# Substitutions in an antibody Fv against DNA polymerase subunit beta

The target is DNA polymerase subunit beta from the TACK group.

Target sequence: MKYDDILEEVKRYLGRLSKRVEVKEAYLFGSTARGDRLMSSDVDLLIISPSVENMRPDERIRLVHTAWKYRLPADIFILTPAEFEYLKDKSVVLRDASKYWVKIL

Starting antibody, with the heavy chain (HC) and light chain (LC) each numbered sequentially: VH: QVQLQESGPGLVKPSQTLSLTCSFSGFSLGTSYMGVGWIRQPSGKGLEWLAHIDDEDEKAYNPSLKSRLTISKDTSKNQVSLKITSVTAADTAVYFCAHLNSLTRSFDYWGQGTLVTVSS VL: DIQMTQSTSSLSASVGDRVTITCRASQSGVAVYNWYQQKPGKAVKLLIYYASNLASGVPSRFSGSGSGTDYTLTISSLQQEDFATYFCQQSYEDIFTFGQGTKLEIK

A model of the two together, with the target as the first chain:
Amino acid sequence: MKYDDILEEVKRYLGRLSKRVEVKEAYLFGSTARGDRLMSSDVDLLIISPSVENMRPDERIRLVHTAWKYRLPADIFILTPAEFEYLKDKSVVLRDASKYWVKIL
Amino acid sequence: QVQLQESGPGLVKPSQTLSLTCSFSGFSLGTSYMGVGWIRQPSGKGLEWLAHIDDEDEKAYNPSLKSRLTISKDTSKNQVSLKITSVTAADTAVYFCAHLNSLTRSFDYWGQGTLVTVSS
Amino acid sequence: DIQMTQSTSSLSASVGDRVTITCRASQSGVAVYNWYQQKPGKAVKLLIYYASNLASGVPSRFSGSGSGTDYTLTISSLQQEDFATYFCQQSYEDIFTFGQGTKLEIK
């Protein structure tokens, strides 16, 4: 699966998601962003939205995955700007991803 | 550079169908985040969104007018069409087409508009 | 059903003035708010998207703010070319609603 095909589908996904919530920033990370992906690797996305401040975690999971229609599995995480600022230096996952992630938005 | 141009009949009789065409350049509806919407403005009044269509052929219509509206696209010709059935004097307005940015939910480039008058 | 209200239909001001135009949504919710400028004989121009972000090519004297149901467009130092009608716009669940417009006139 080519990187450009994945990028194009991620952009379409963000357009669909934007009908429901403000998408302020979006990042592609994981093996796809590093350039070492295997053919069946998951797509890893981080989305920053002020719109989810009052959503429980289960509501957020449902929101972000409902618009995903591509055949590859995706791990999609959504944070508020405040949560992102707090966690980006404190979360091992975010600190590691920030070294190589690709900003889509 | 993005450009849009509306074309329409100018004058339409009551009860007829109004057909409008938007021709555009500088973008394609084959590209992510791209859409085209129709907005109208009666003389001396505000803007009223009518419909839009996006790169995935998803359509949305103003709920108060939905039964009278049909939007369609021809991606190869860079055209979007709108039909409004059973027109009345209330449909007299300037009609705009505009590029829809699906991410920002905004109409960021507009045509100059075309006046349509519904008169017997 | 969501309505966007611009309670001031016309506003007079002088070059150099700070001008504020307001818009109110009939209810709060997860929605997007944008601002447009309309001049006679010219294409409508997007000014502000996501309540506060300047659109490309828009002078920095324009700014937007707001949250919940109340949104504002501010022109920090009015210029001759800023006399126009200004519209707010909401997008909610793929439905678009415009305010009635505020005409800004030279005093």

All structures and effects on binding described here are a prediction model's estimates, presumably reasonable but not measured.

## Round 1: HC T31I + HC R105Q

What happens when the starting design takes HC T31I + HC R105Q? The pair is computed to be unfavorable. HC R105, in CDR-H3, originally rests against target S18 and K19, while HC T31, in CDR-H1, has no consistent partner. The variant cannot be placed reliably on the target, so its contacts offer no explanation. The starting sequence remains the working design.

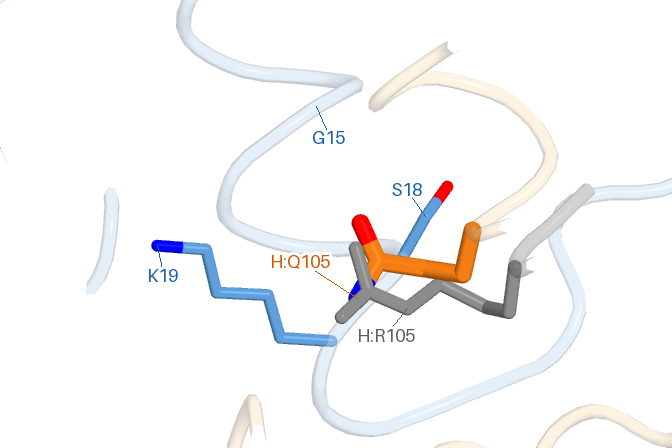
HC R105Q beside target G15, S18 and K19, with the old side chain in gray, the new one in orange and the target's residues in blue. Each close-up shows one of several predicted models, with close polar atoms joined by dashes; only those that persist from model to model count as bonds in the text.

## Round 2: HC Y33N

How does HC Y33N, which trades an aromatic ring in CDR-H1 for a small amide, fare? It is computed to be strongly favorable and enters the working design. The tyrosine lies against target K11 and G15, whereas asparagine hydrogen-bonds to the backbone of K11. A short polar group probably suits this stretch of helix better than a bulky ring. The gain comes despite the loss of a salt bridge between HC D54 and target K19.

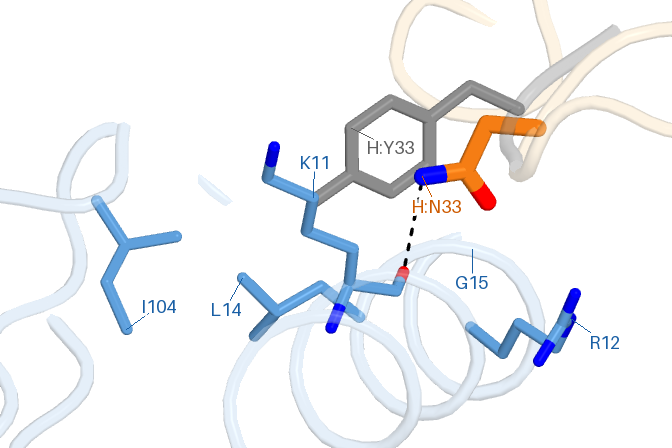
HC Y33N near target K11, R12, L14 and G15.

## Round 3: HC N33T

Can another small polar residue, through HC N33T, do the same job? The substitution is computed to be unfavorable. Threonine touches target K11 without bonding to its backbone, and HC R105 loses contact with target K19. New packing appears elsewhere, on target R12, E22 and S51, but apparently does not compensate. HC N33 stays.

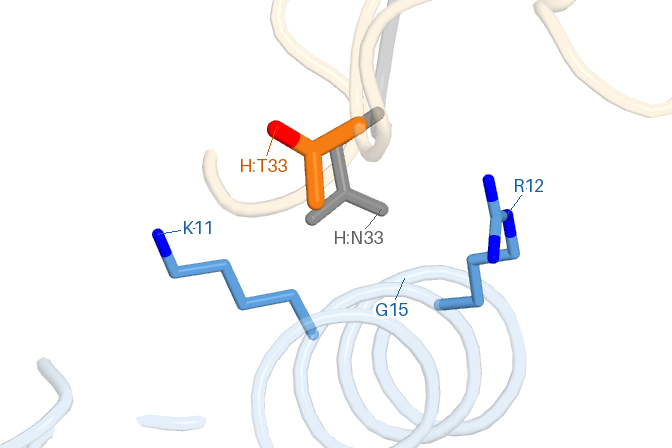
HC N33T with target K11, R12 and G15.

## Round 4: HC D55E + LC E93L

What does HC D55E + LC E93L do to the working design? Together they are computed to be strongly unfavorable, and neither is kept. In CDR-H2, the longer HC E55 preserves the salt bridge to target R12. In CDR-L3, LC L93 retains a backbone-to-backbone hydrogen bond with target K19 but has no charge to pair with target R20. That lost salt bridge is a plausible cause, although this round does not separate the substitutions.

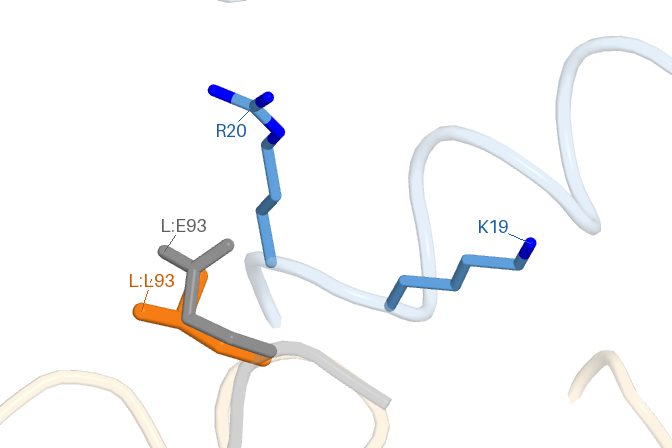
LC E93L next to target K19 and R20.

## Round 5: HC L103R

How does CDR-H3 respond to the added charge of HC L103R? The computed effect is unfavorable, so leucine remains. It nestles against target L14 and L105, and its backbone hydrogen-bonds to target S18. Arginine keeps that bond and the L105 contact but loses L14. A charged side chain is presumably a poorer match for two nonpolar leucines.

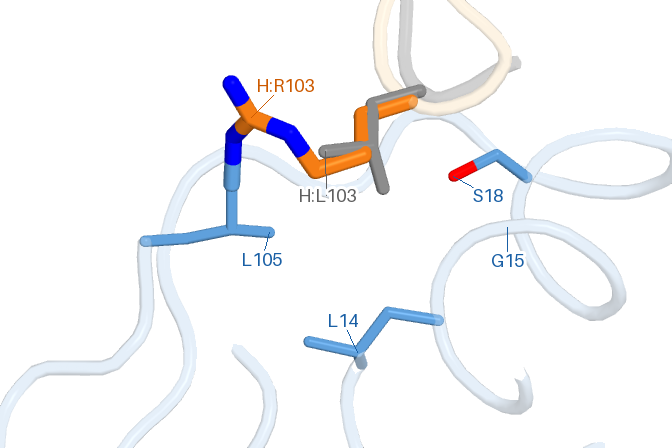
HC L103R among target L14, G15, S18 and L105.

## Round 6: HC S32K

What comes of putting a lysine in CDR-H1 with HC S32K? This is computed to be strongly unfavorable and is set aside. Serine hydrogen-bonds to target E8. Lysine instead stretches along target E8, K11 and R12, bringing its positive charge close to that of K11. Repulsion and the missing bond likely outweigh the added packing. HC L103 also loses touch with target L105.

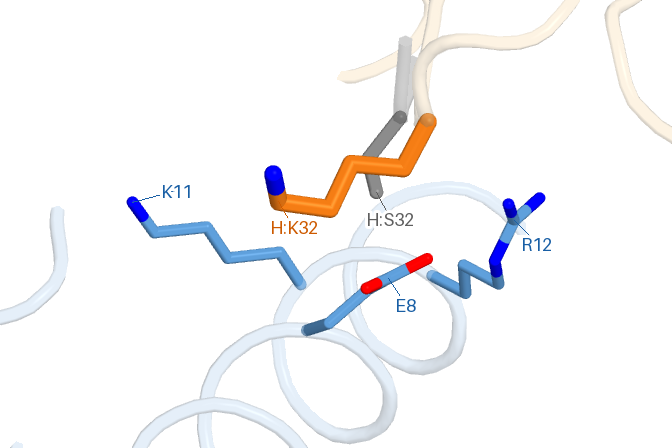
HC S32K alongside target E8, K11 and R12.

## Round 7: HC N33D

Does it matter if HC N33D turns the amide into an acid of nearly the same shape? The change is computed to be highly unfavorable. Asparagine bonds to the backbone of target K11, while the variant yields no dependable binding geometry. One possible reason is that aspartate's charged side chain cannot donate a hydrogen bond to a backbone carbonyl. The working design keeps asparagine.

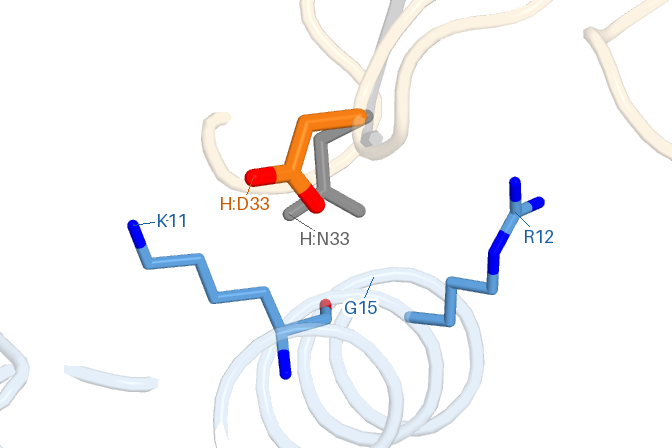
HC N33D near target K11, R12 and G15.

## Round 8: LC E93W

What if LC E93W places a large aromatic residue in CDR-L3? The result is computed to be strongly unfavorable, and glutamate stays. LC E93 pairs with target R20 and shares a backbone hydrogen bond with target K19. The tryptophan complex is too uncertain to read contacts from, so lost charge and added bulk both remain possible causes.

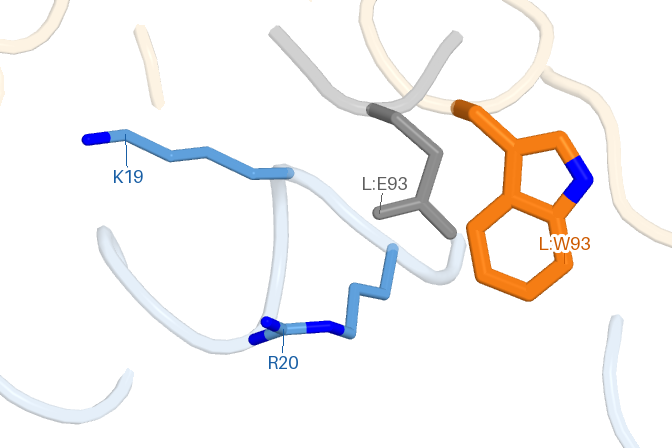
LC E93W beside target K19 and R20.

## Round 9: HC N33D + LC E93D

How do two aspartates, HC N33D + LC E93D, perform together? They are computed to be highly unfavorable and are dropped. HC D33 touches target K11 but lacks asparagine's bond to its backbone. LC D93 holds the backbone bond to target K19 yet loses the salt bridge to target R20, perhaps because it is one carbon shorter. HC N33D is already very costly alone, so the share due to LC E93D is unknown.

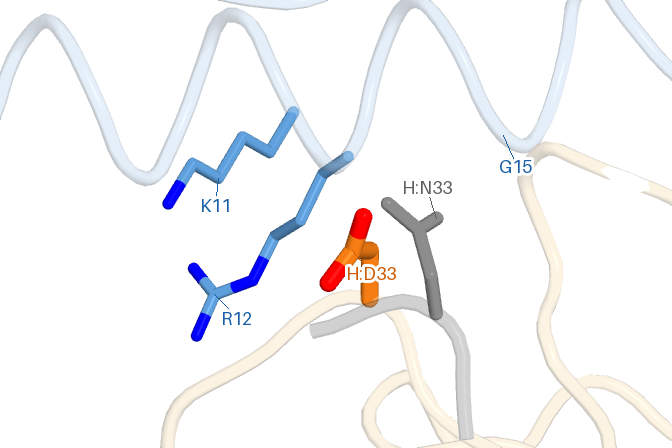
HC N33D from this pair, with target K11, R12 and G15.

## Round 10: HC S32D

What does a negative charge do in CDR-H1 when it arrives as HC S32D? It is computed to be unfavorable, leaving serine in place. The hydrogen bond to target E8 gives way to a close approach between two acids. Aspartate does form a salt bridge with target R12, but HC D55 loses its own, so the new pairing seems only to replace an existing one.

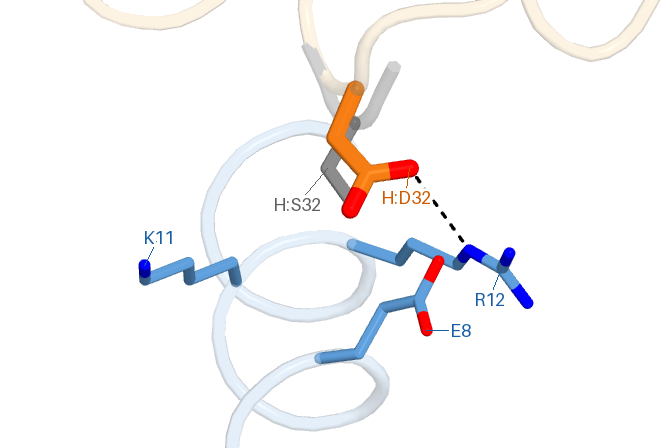
HC S32D with target E8, K11 and R12.

## Round 11: HC D55N + HC R105L

What follows when HC D55N + HC R105L removes two charges? This combination is computed to be strongly unfavorable and is not carried forward. In the working design, HC D55 pairs with target R12, and HC R105 lies against target S18 and K19. No trustworthy arrangement emerges for the variant, and the cost cannot be assigned to either substitution.

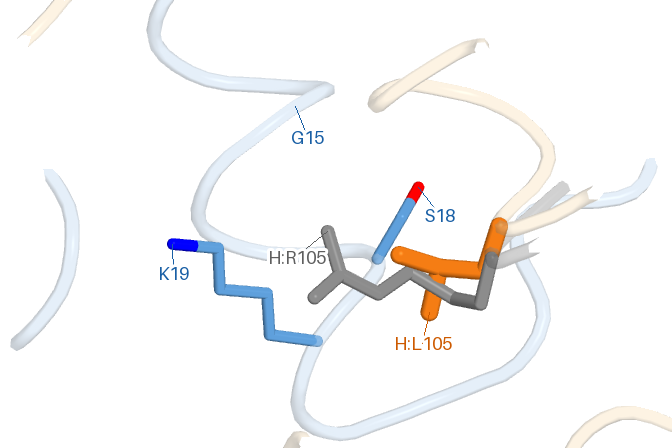
HC R105L near target G15, S18 and K19.

## Round 12: HC E56Y

How does exchanging an acid for a ring, HC E56Y, affect CDR-H2? The computed outcome is strongly unfavorable, so HC E56 is retained. Glutamate leans on target R12 and forms a salt bridge with target R16. Tyrosine still contacts R12 and adds a hydrogen bond to it, but the R16 pairing disappears. That pairing appears important, since a new salt bridge from HC E58 to target K19 does not rescue the variant.

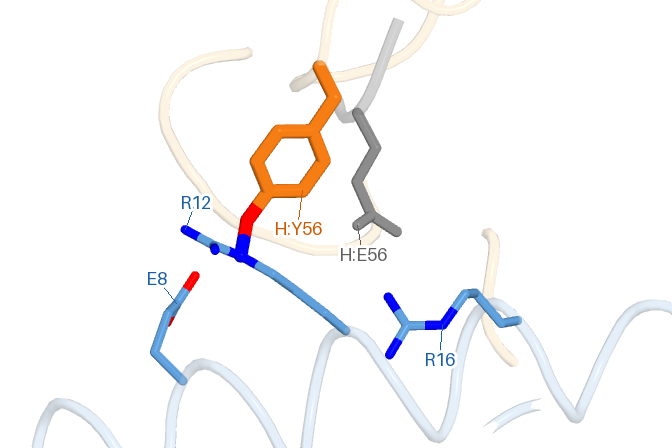
HC E56Y beside target E8, R12 and R16.

## Round 13: LC V32M

What does a longer side chain in CDR-L1, from LC V32M, change? The substitution is computed to be favorable and joins HC Y33N in the working design. Valine makes no lasting contact with the target, whereas methionine reaches target V21, in a loop just past the helix. Its length and flexibility probably allow a nonpolar contact that is beyond valine's reach.

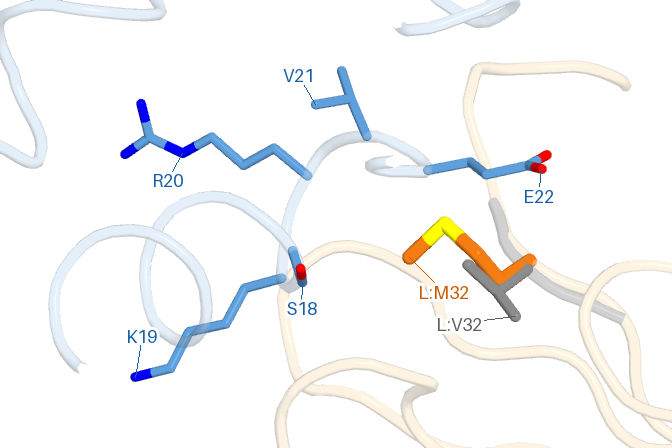
LC V32M along target S18, K19, R20, V21 and E22.

## Round 14: HC D55E

What does HC D55E do on its own? It is computed to be about neutral, and the working design keeps aspartate. The salt bridge to target R12 fades to a glancing contact, LC E93 loses its backbone bond to target K19, and LC M32 gains contact with target E22. This tolerance points toward LC E93L as the main cost in round 4, though the working design has changed since then.

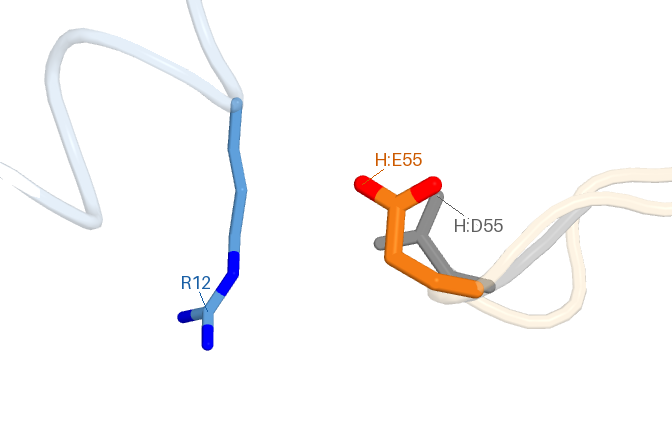
HC D55E next to target R12.

## Round 15: HC R105K + LC Y50P

How does HC R105K + LC Y50P compare with the working design? The pair is computed to be highly unfavorable and is discarded. Lysine maintains arginine's contacts with target S18 and K19 and adds a hydrogen bond to the backbone of target G15. In CDR-L2, proline only grazes target E22, where tyrosine rests against it, and LC M32 shifts from target V21 to E22. The LC changes look the likelier cause, but neither substitution is tested alone.

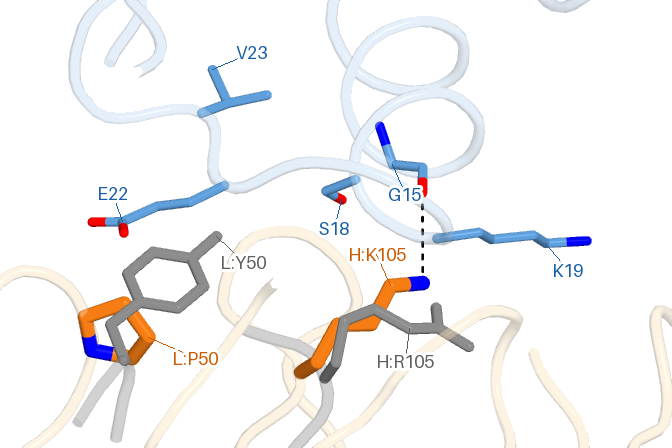
HC R105K + LC Y50P with target G15, S18, K19, E22 and V23.

## Round 16: LC M32L

Is one nonpolar residue as good as another in LC M32L? Leucine is computed to be unfavorable here, so methionine stays. The contact with target V21 is replaced by one with target E22. Neither valine nor leucine engages V21 steadily from this position, which suggests that methionine's long, unbranched shape matters.

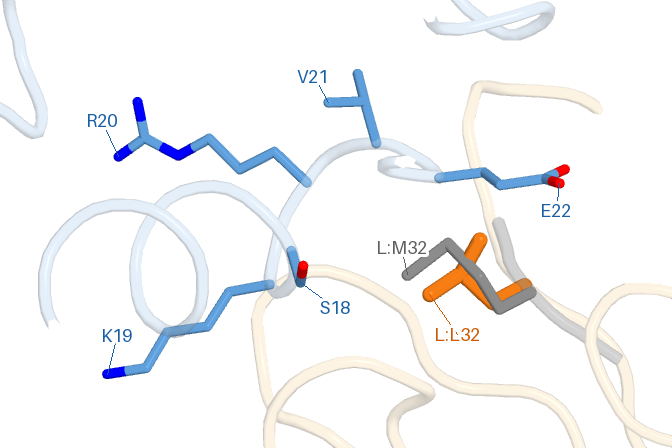
LC M32L along target S18, K19, R20, V21 and E22.

## Round 17: HC N33V

What happens when HC N33V makes this CDR-H1 position small and nonpolar? The effect is computed to be unfavorable, and asparagine remains. Valine sits against target K11 with no hydrogen bond to its backbone. Tyrosine, threonine and aspartate show the same pattern, supporting the inference that this bond is asparagine's advantage.

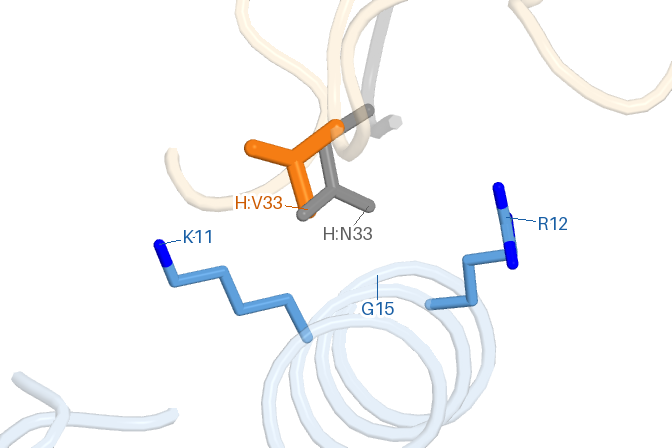
HC N33V near target K11, R12 and G15.

## Round 18: HC S32Y + LC Y50H

What is the effect of HC S32Y + LC Y50H? The two are computed to be favorable together, and both enter the working design. HC Y32 gives up serine's hydrogen bond to target E8, but spreads across target E8, K11 and R12 and hydrogen-bonds to K11. Unlike lysine or aspartate, it brings no charge to this mixed patch, which may be why it fits. LC H50 contacts target E22 as tyrosine does.

Meanwhile, HC E56 stops leaning on target R12, and LC E93 loses its backbone bond to target K19. With neither substitution tested alone, the gain belongs to the pair.

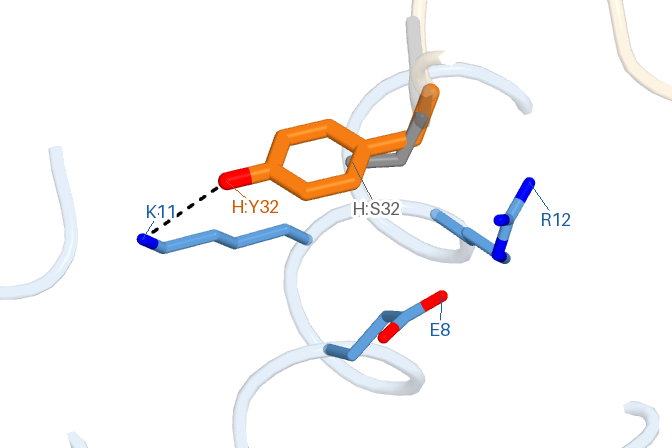
HC S32Y alongside target E8, K11 and R12.

## The resulting design

The best design in the series carries HC S32Y + HC Y33N + LC V32M + LC Y50H. It is computed to be far more favorable than the start, and its interface is predicted with confidence.

Final sequence: VH: QVQLQESGPGLVKPSQTLSLTCSFSGFSLGTYNMGVGWIRQPSGKGLEWLAHIDDEDEKAYNPSLKSRLTISKDTSKNQVSLKITSVTAADTAVYFCAHLNSLTRSFDYWGQGTLVTVSS VL: DIQMTQSTSSLSASVGDRVTITCRASQSGVAMYNWYQQKPGKAVKLLIYHASNLASGVPSRFSGSGSGTDYTLTISSLQQEDFATYFCQQSYEDIFTFGQGTKLEIK

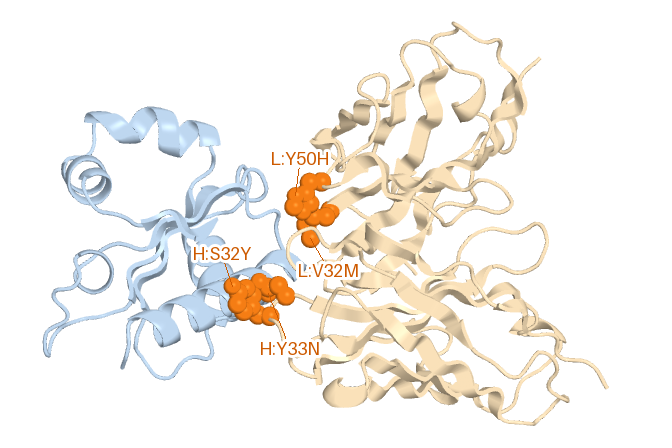
The whole final complex, with the target in pale blue, the antibody in pale orange and the side chains that differ from the start as orange spheres.

## What this target wants from a binder

Along the helix bearing target E8, K11 and R12, the predictions favor uncharged hydrogen-bonding residues in CDR-H1. The clearest case is HC N33, which bonds to the backbone of target K11 and outperforms tyrosine, threonine, valine and aspartate. At HC 32, tyrosine is favored in combination with LC H50, while lysine and aspartate are best avoided, probably because each meets a like charge.

The target's basic residues are met by acids: HC D55 pairs with target R12, HC E56 with R16, LC D94 with K19 and LC E93 with R20. The predictions argue strongly against aromatic replacements for HC E56 and LC E93. HC 55 tolerates either acid, and LC D94 is untested.

The nonpolar spots favor leucine over arginine at HC 103, against target L14, and methionine over valine or leucine at LC 32, against target V21. Keeping HC R105 against target S18 and K19 and avoiding proline at LC 50 also look prudent, although that evidence comes only from paired substitutions.